# Editing a minibinder against a Halobacillus acetyltransferase

The target is a putative acetyltransferase from Halobacillus. Its binding site spans strands, loops and part of a helix, with small nonpolar patches flanked by charged side chains.

Target sequence: MVWSIERLQNEDLSHVVRMVKTSILNISPRFYTQEQLIAWAEGVKNHPHFHERFLNAYALVAKDTSNNIIGFASLVGPHIDFLYVASERQGEGVATQMLYLLEEQAMKEGVKVLTTEASAVARPFFQKREYAIKKEQVKWIRGISIKNVQMFKKVHK

Starting binder, 84 residues: SEKLREEAIAELKELYEIADKYHKAGIDDSGLLDIIKKKLKPIIKFLFKNLGKIRNYFLWRAEYSETSEDLVDLLDTVILNAED

On binder helix 3, I54, Y57 and F58 lie against the target around V111 and P78, while K53 pairs with target E109. On helix 4, E69, D73 and D76 face target K134 and K135, and L80 and N81 meet target V113.

All structures and binding effects here are computed predictions, not measurements. Each variant applies edits to the best binder so far, called the parent sequence.

1. Do Y57T, L80Y and D84Y make the binder less effective? Yes, far less, by prediction. In the parent sequence, Y57 covers target V76, G77, P78 and H79, L80 rests on target V113, and the terminal D84 only grazes the surface. The variant cannot be placed reliably, possibly because threonine is too small to replace the aromatic ring.

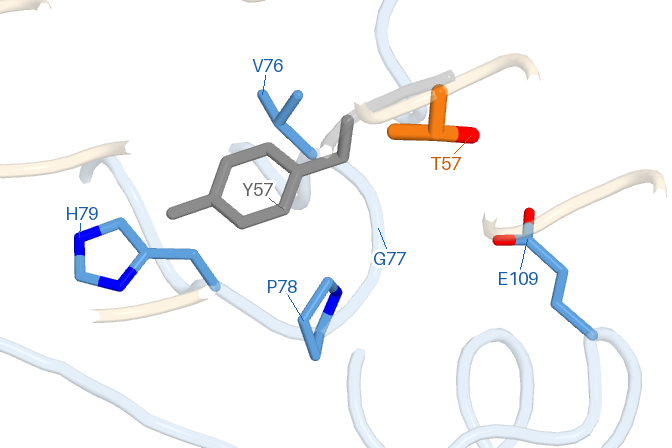
Y57T beside target V76, G77, P78 and H79, with the old side chain gray, the new one orange and target residues blue. Only one of the repeated predictions is pictured each time, with dashes for its possible hydrogen bonds; the text counts only contacts that most of the models share.

2. Is the I54Y, D76I and L80F variant a gain, a loss or neutral for binding? A large predicted loss, with no dependable bound structure. Bulky rings replace the side chains that meet target V111 and V113, and isoleucine cannot reproduce the salt bridge from D76 to target K134. Crowding and lost charge may both contribute.

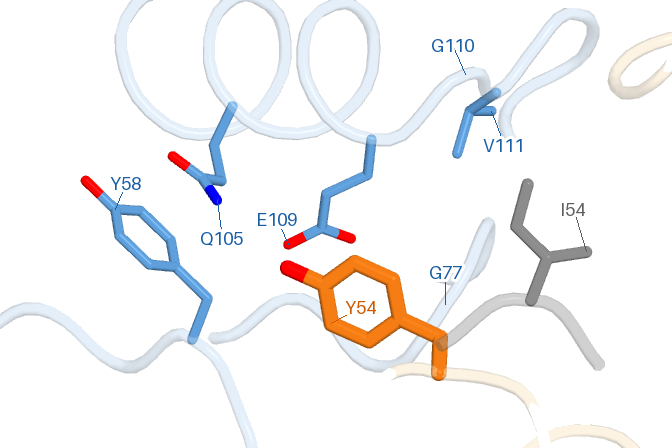
I54Y, overlaid on the parent's pose, near target E109, G110 and V111.

3. True or false: Y57N, D73L and N81F would cost the binder some binding. True, much of it is predicted to go, and the binder's placement becomes uncertain. The edits remove the ring covering target P78, the carboxylate engaging target K135 and Q150, and the amide that hydrogen-bonds to the backbone of target K112 and V113.

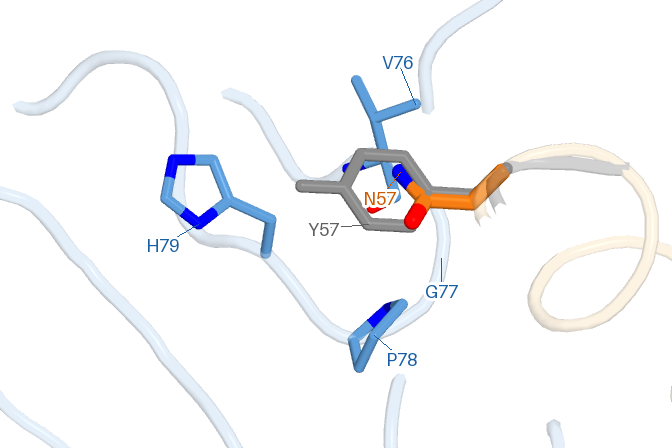
Y57N, overlaid on the parent's pose, beside target V76 through H79.

4. Is binding preserved with E69M, D73F and D76S? No, predicted binding falls sharply. M69 lies against target K135 and Q137, and F73 against target T115 and Q150, while S76 hardly reaches target K134. Their salt bridges are gone, as is binder T77's hydrogen bond to K134. The new packing apparently cannot compensate, even with binder R61 now pairing with target E117.

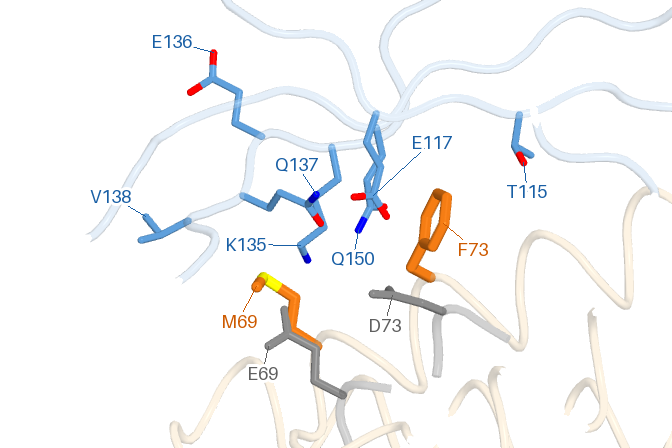
D73F and E69M near target T115, K135, Q137 and Q150.

5. Do I54R and D73F favor binding or disfavor it? They strongly disfavor it in the prediction, which finds no convincing complex. Arginine brings charge to where I54 meets the nonpolar target V111, while phenylalanine removes charge opposite target K135. Either mismatch could be responsible.

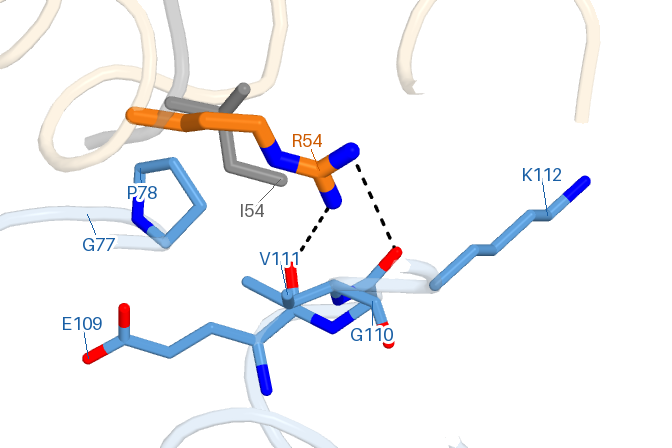
I54R near target E109, G110, V111 and K112.

6. Do W60M, Y64G and N81F make the binder less effective? Yes, predicted binding is far weaker, with no clear binding arrangement. W60 and Y64, on helix 3, only brush target H49 in the parent sequence. Losing N81's hydrogen bonding to the target backbone seems a likelier cause, although glycine may also loosen the helix.

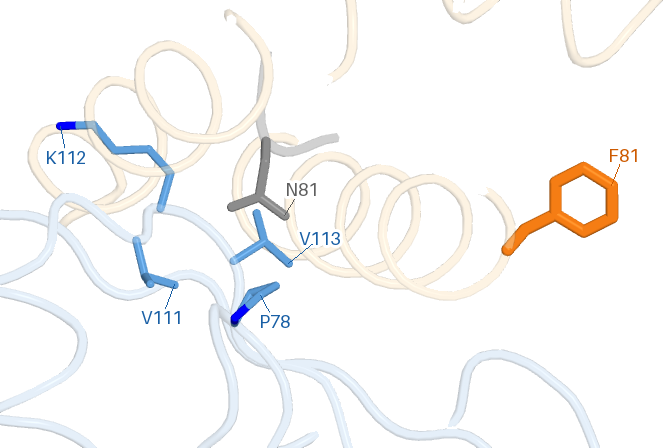
N81F, overlaid on the parent's pose, near target V111, K112 and V113.

7. Does the W60R, D76Y and N81H variant count as gain, loss or neutral? Loss, and a large one by prediction. Beyond altering the peripheral W60, it removes the acid paired with target K134 and the amide that meets the backbone of target K112 and V113. Histidine can hydrogen-bond, but its shape may not fit; the modelled complex is too uncertain to tell.

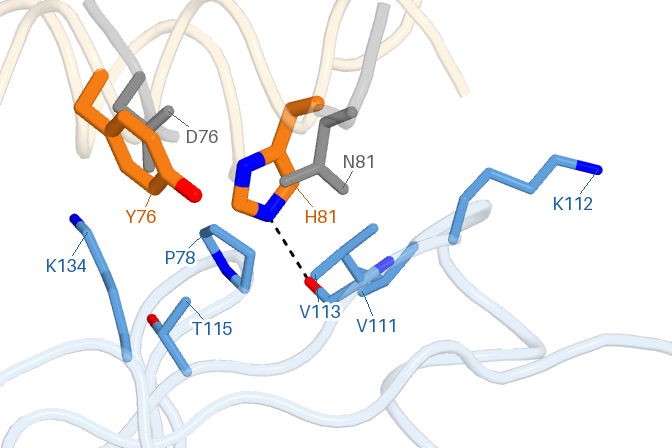
N81H and D76Y near target K112, V113 and K134.

8. True or false: I54L, L80P and D84Y would weaken binding. True, the computed drop is large, and no reliable placement emerges. Leucine keeps position 54 nonpolar, and D84 has little contact to lose. Proline could distort helix 4 where it meets target V113, though the other edits cannot be cleared.

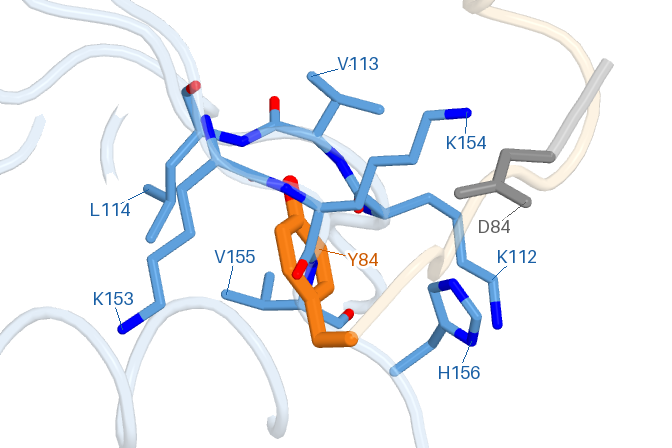
D84Y, overlaid on the parent's pose, near target K112, V113, K154 and H156.

9. Is binding preserved with E66T, L80A and D84N? Preserved and improved, by prediction, so this becomes the parent sequence. A80 still touches target V113, and N84 settles against target K112, which D84 only skims. Binder loop position 66 has no lasting contact before or after, and T77 loses its hydrogen bond to target K134. A smaller residue at 80 may let the binder's end sit closer.

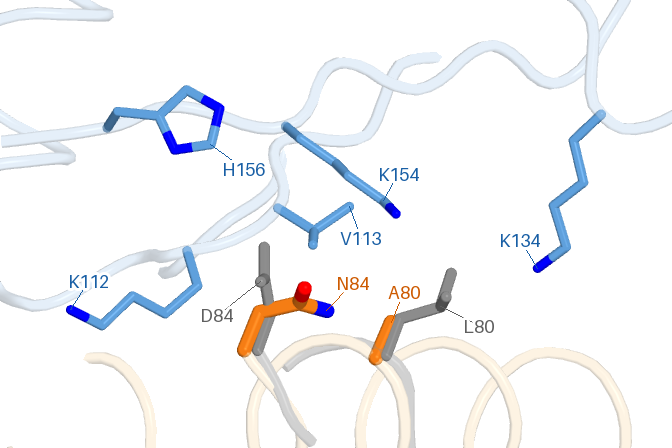
D84N and L80A near target K112, V113 and K154.

10. Do W60N and D73F favor binding or disfavor it? They are predicted to disfavor it. In the current parent sequence, W60 leans on target H49 and hydrogen-bonds to target E52; N60 does neither. F73 gives up the salt bridge to target K135 and the hydrogen bond to target Q150. New contacts from binder H23 to K135 and from binder T77 to target T115 seem insufficient.

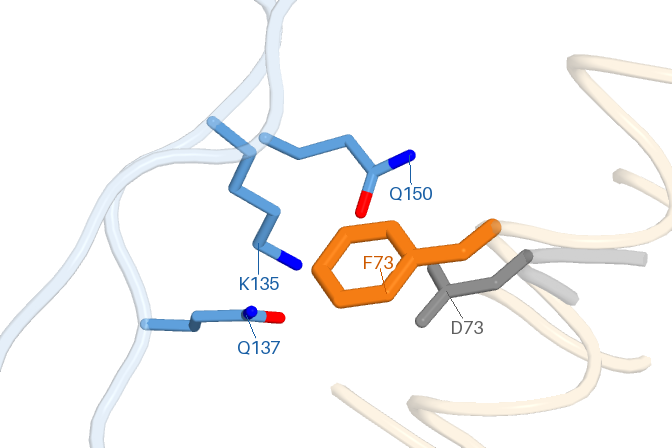
D73F near target K135, Q137 and Q150.

11. Do A62V, Y64E and V78A make the binder less effective? No, it is predicted to be more effective, and these edits carry forward. Binder positions 62 (helix 3) and 78 (helix 4) make no persistent target contact either way. E64 lacks the tyrosine's packing against target H49, and binder W60 loses its own packing there. The contacts do not explain the gain.

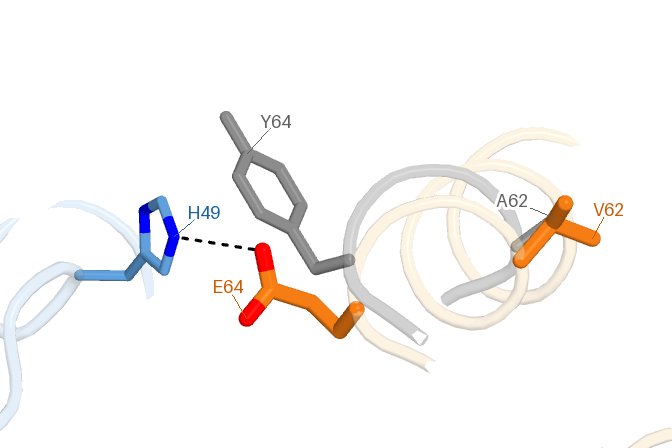
Y64E and A62V with target H49.

12. Is the L51H and T77V variant a gain, a loss or neutral? A predicted gain, making it the new parent sequence. Where the binder's loop residue L51 scarcely reaches the target, H51 hydrogen-bonds to the backbone of target E109 and rests on target G110. On helix 4, V77 turns a glancing contact with target T115 into packing, perhaps because a methyl replaces the hydroxyl. Binder D76 stops packing against target K134 but keeps its salt bridge.

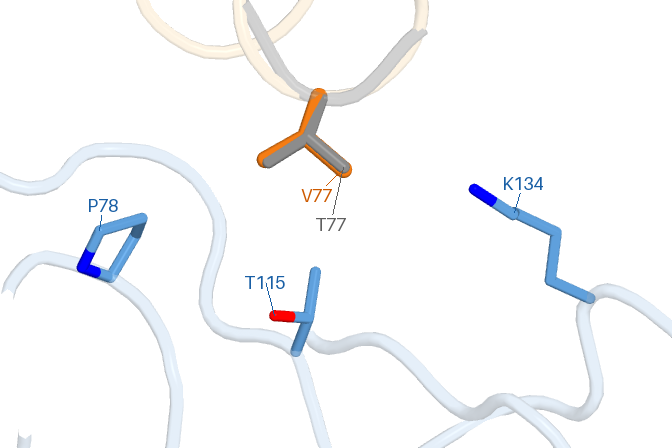
T77V near target P78, T115 and K134.

13. True or false: I54N and V77K would cost the binder some binding. True, the predicted loss is large, leaving no trustworthy bound structure. In the parent sequence, I54 fits against target G110 and V111, and V77 against target T115. Polar replacements probably suit these spots poorly, and lysine may also be repelled by target K134.

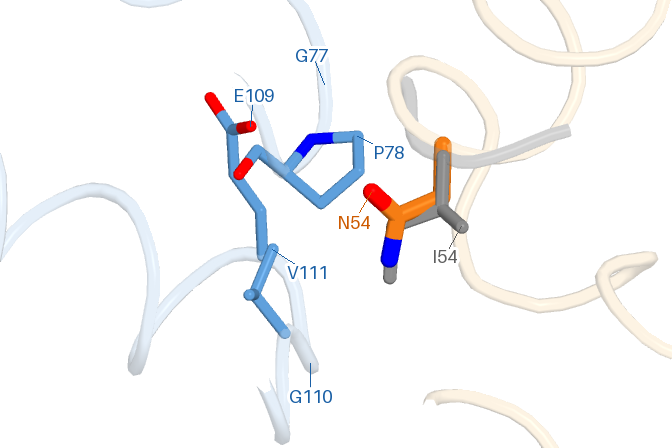
I54N near target P78, G110 and V111.

14. Is binding preserved with E69Q, D73P and D76Y? No, predicted binding is greatly reduced. Q69 and P73 merely graze the target, and Y76 lies against target K134 without a matching charge. The salt bridges to target K134 and K135 vanish, along with binder H51's packing on target G110. Proline may also bend helix 4.

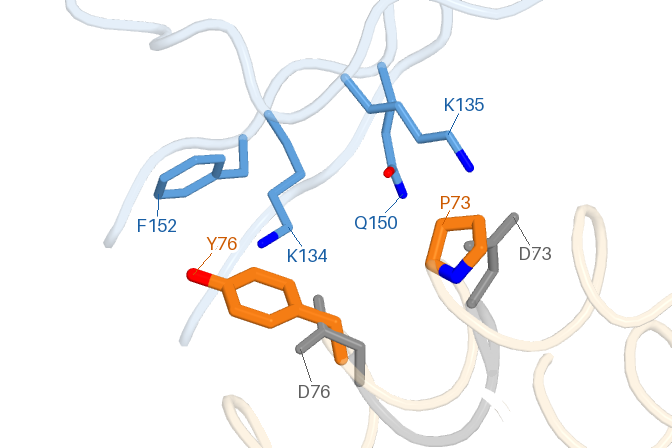
D73P and D76Y near target K134, K135 and Q150.

15. Do H51K and D73L favor binding or disfavor it? The prediction strongly disfavors them. K51 still hydrogen-bonds to the target backbone, now at G110, but L73 loses the polar links to target K135 and Q150. Binder E69 also releases K135, and I54 slips off G110. These losses probably outweigh a regained salt bridge between binder K53 and target E109.

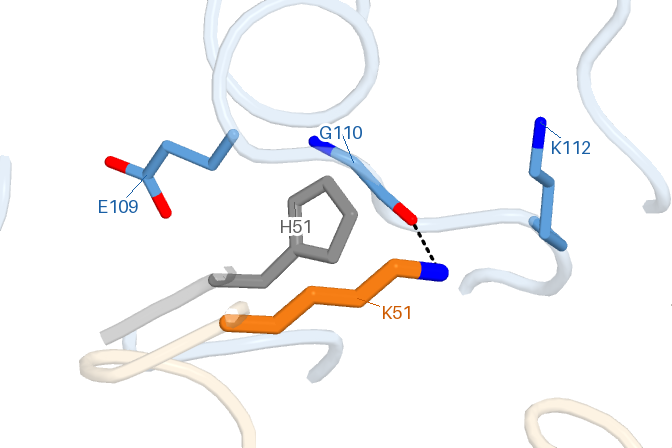
H51K near target E109, G110 and K112.

The best design is variant 12, predicted to bind far better than the start. It carries L51H, A62V, Y64E, E66T, T77V, V78A, L80A and D84N.

Final sequence: SEKLREEAIAELKELYEIADKYHKAGIDDSGLLDIIKKKLKPIIKFLFKNHGKIRNYFLWRVEESTTSEDLVDLLDVAIANAEN

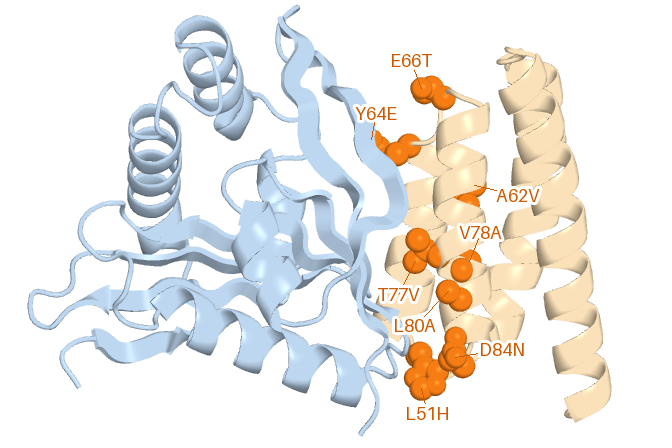
The final complex, with the target pale blue, the binder pale orange and side chains that differ from the start as orange spheres.

Every variant combines edits, so the needs of individual positions are inferred. The predictions favor acidic binder residues at 69, 73 and 76, facing target K134 and K135. They also favor isoleucine at 54 against target V111, tyrosine at 57 over the target's P78 loop (alongside the unedited F58), and asparagine at 81 to hydrogen-bond with the target backbone.

Around that core, the favored binder has compact nonpolar residues at 77 and 80 against target T115 and V113, histidine at 51 reaching the backbone of target E109, and asparagine at 84 beside target K112. The predictions argue against trading the acids for hydrophobic bulk, shrinking Y57, placing polar residues at 54, putting rings at 80 or 81, and introducing proline into helix 4.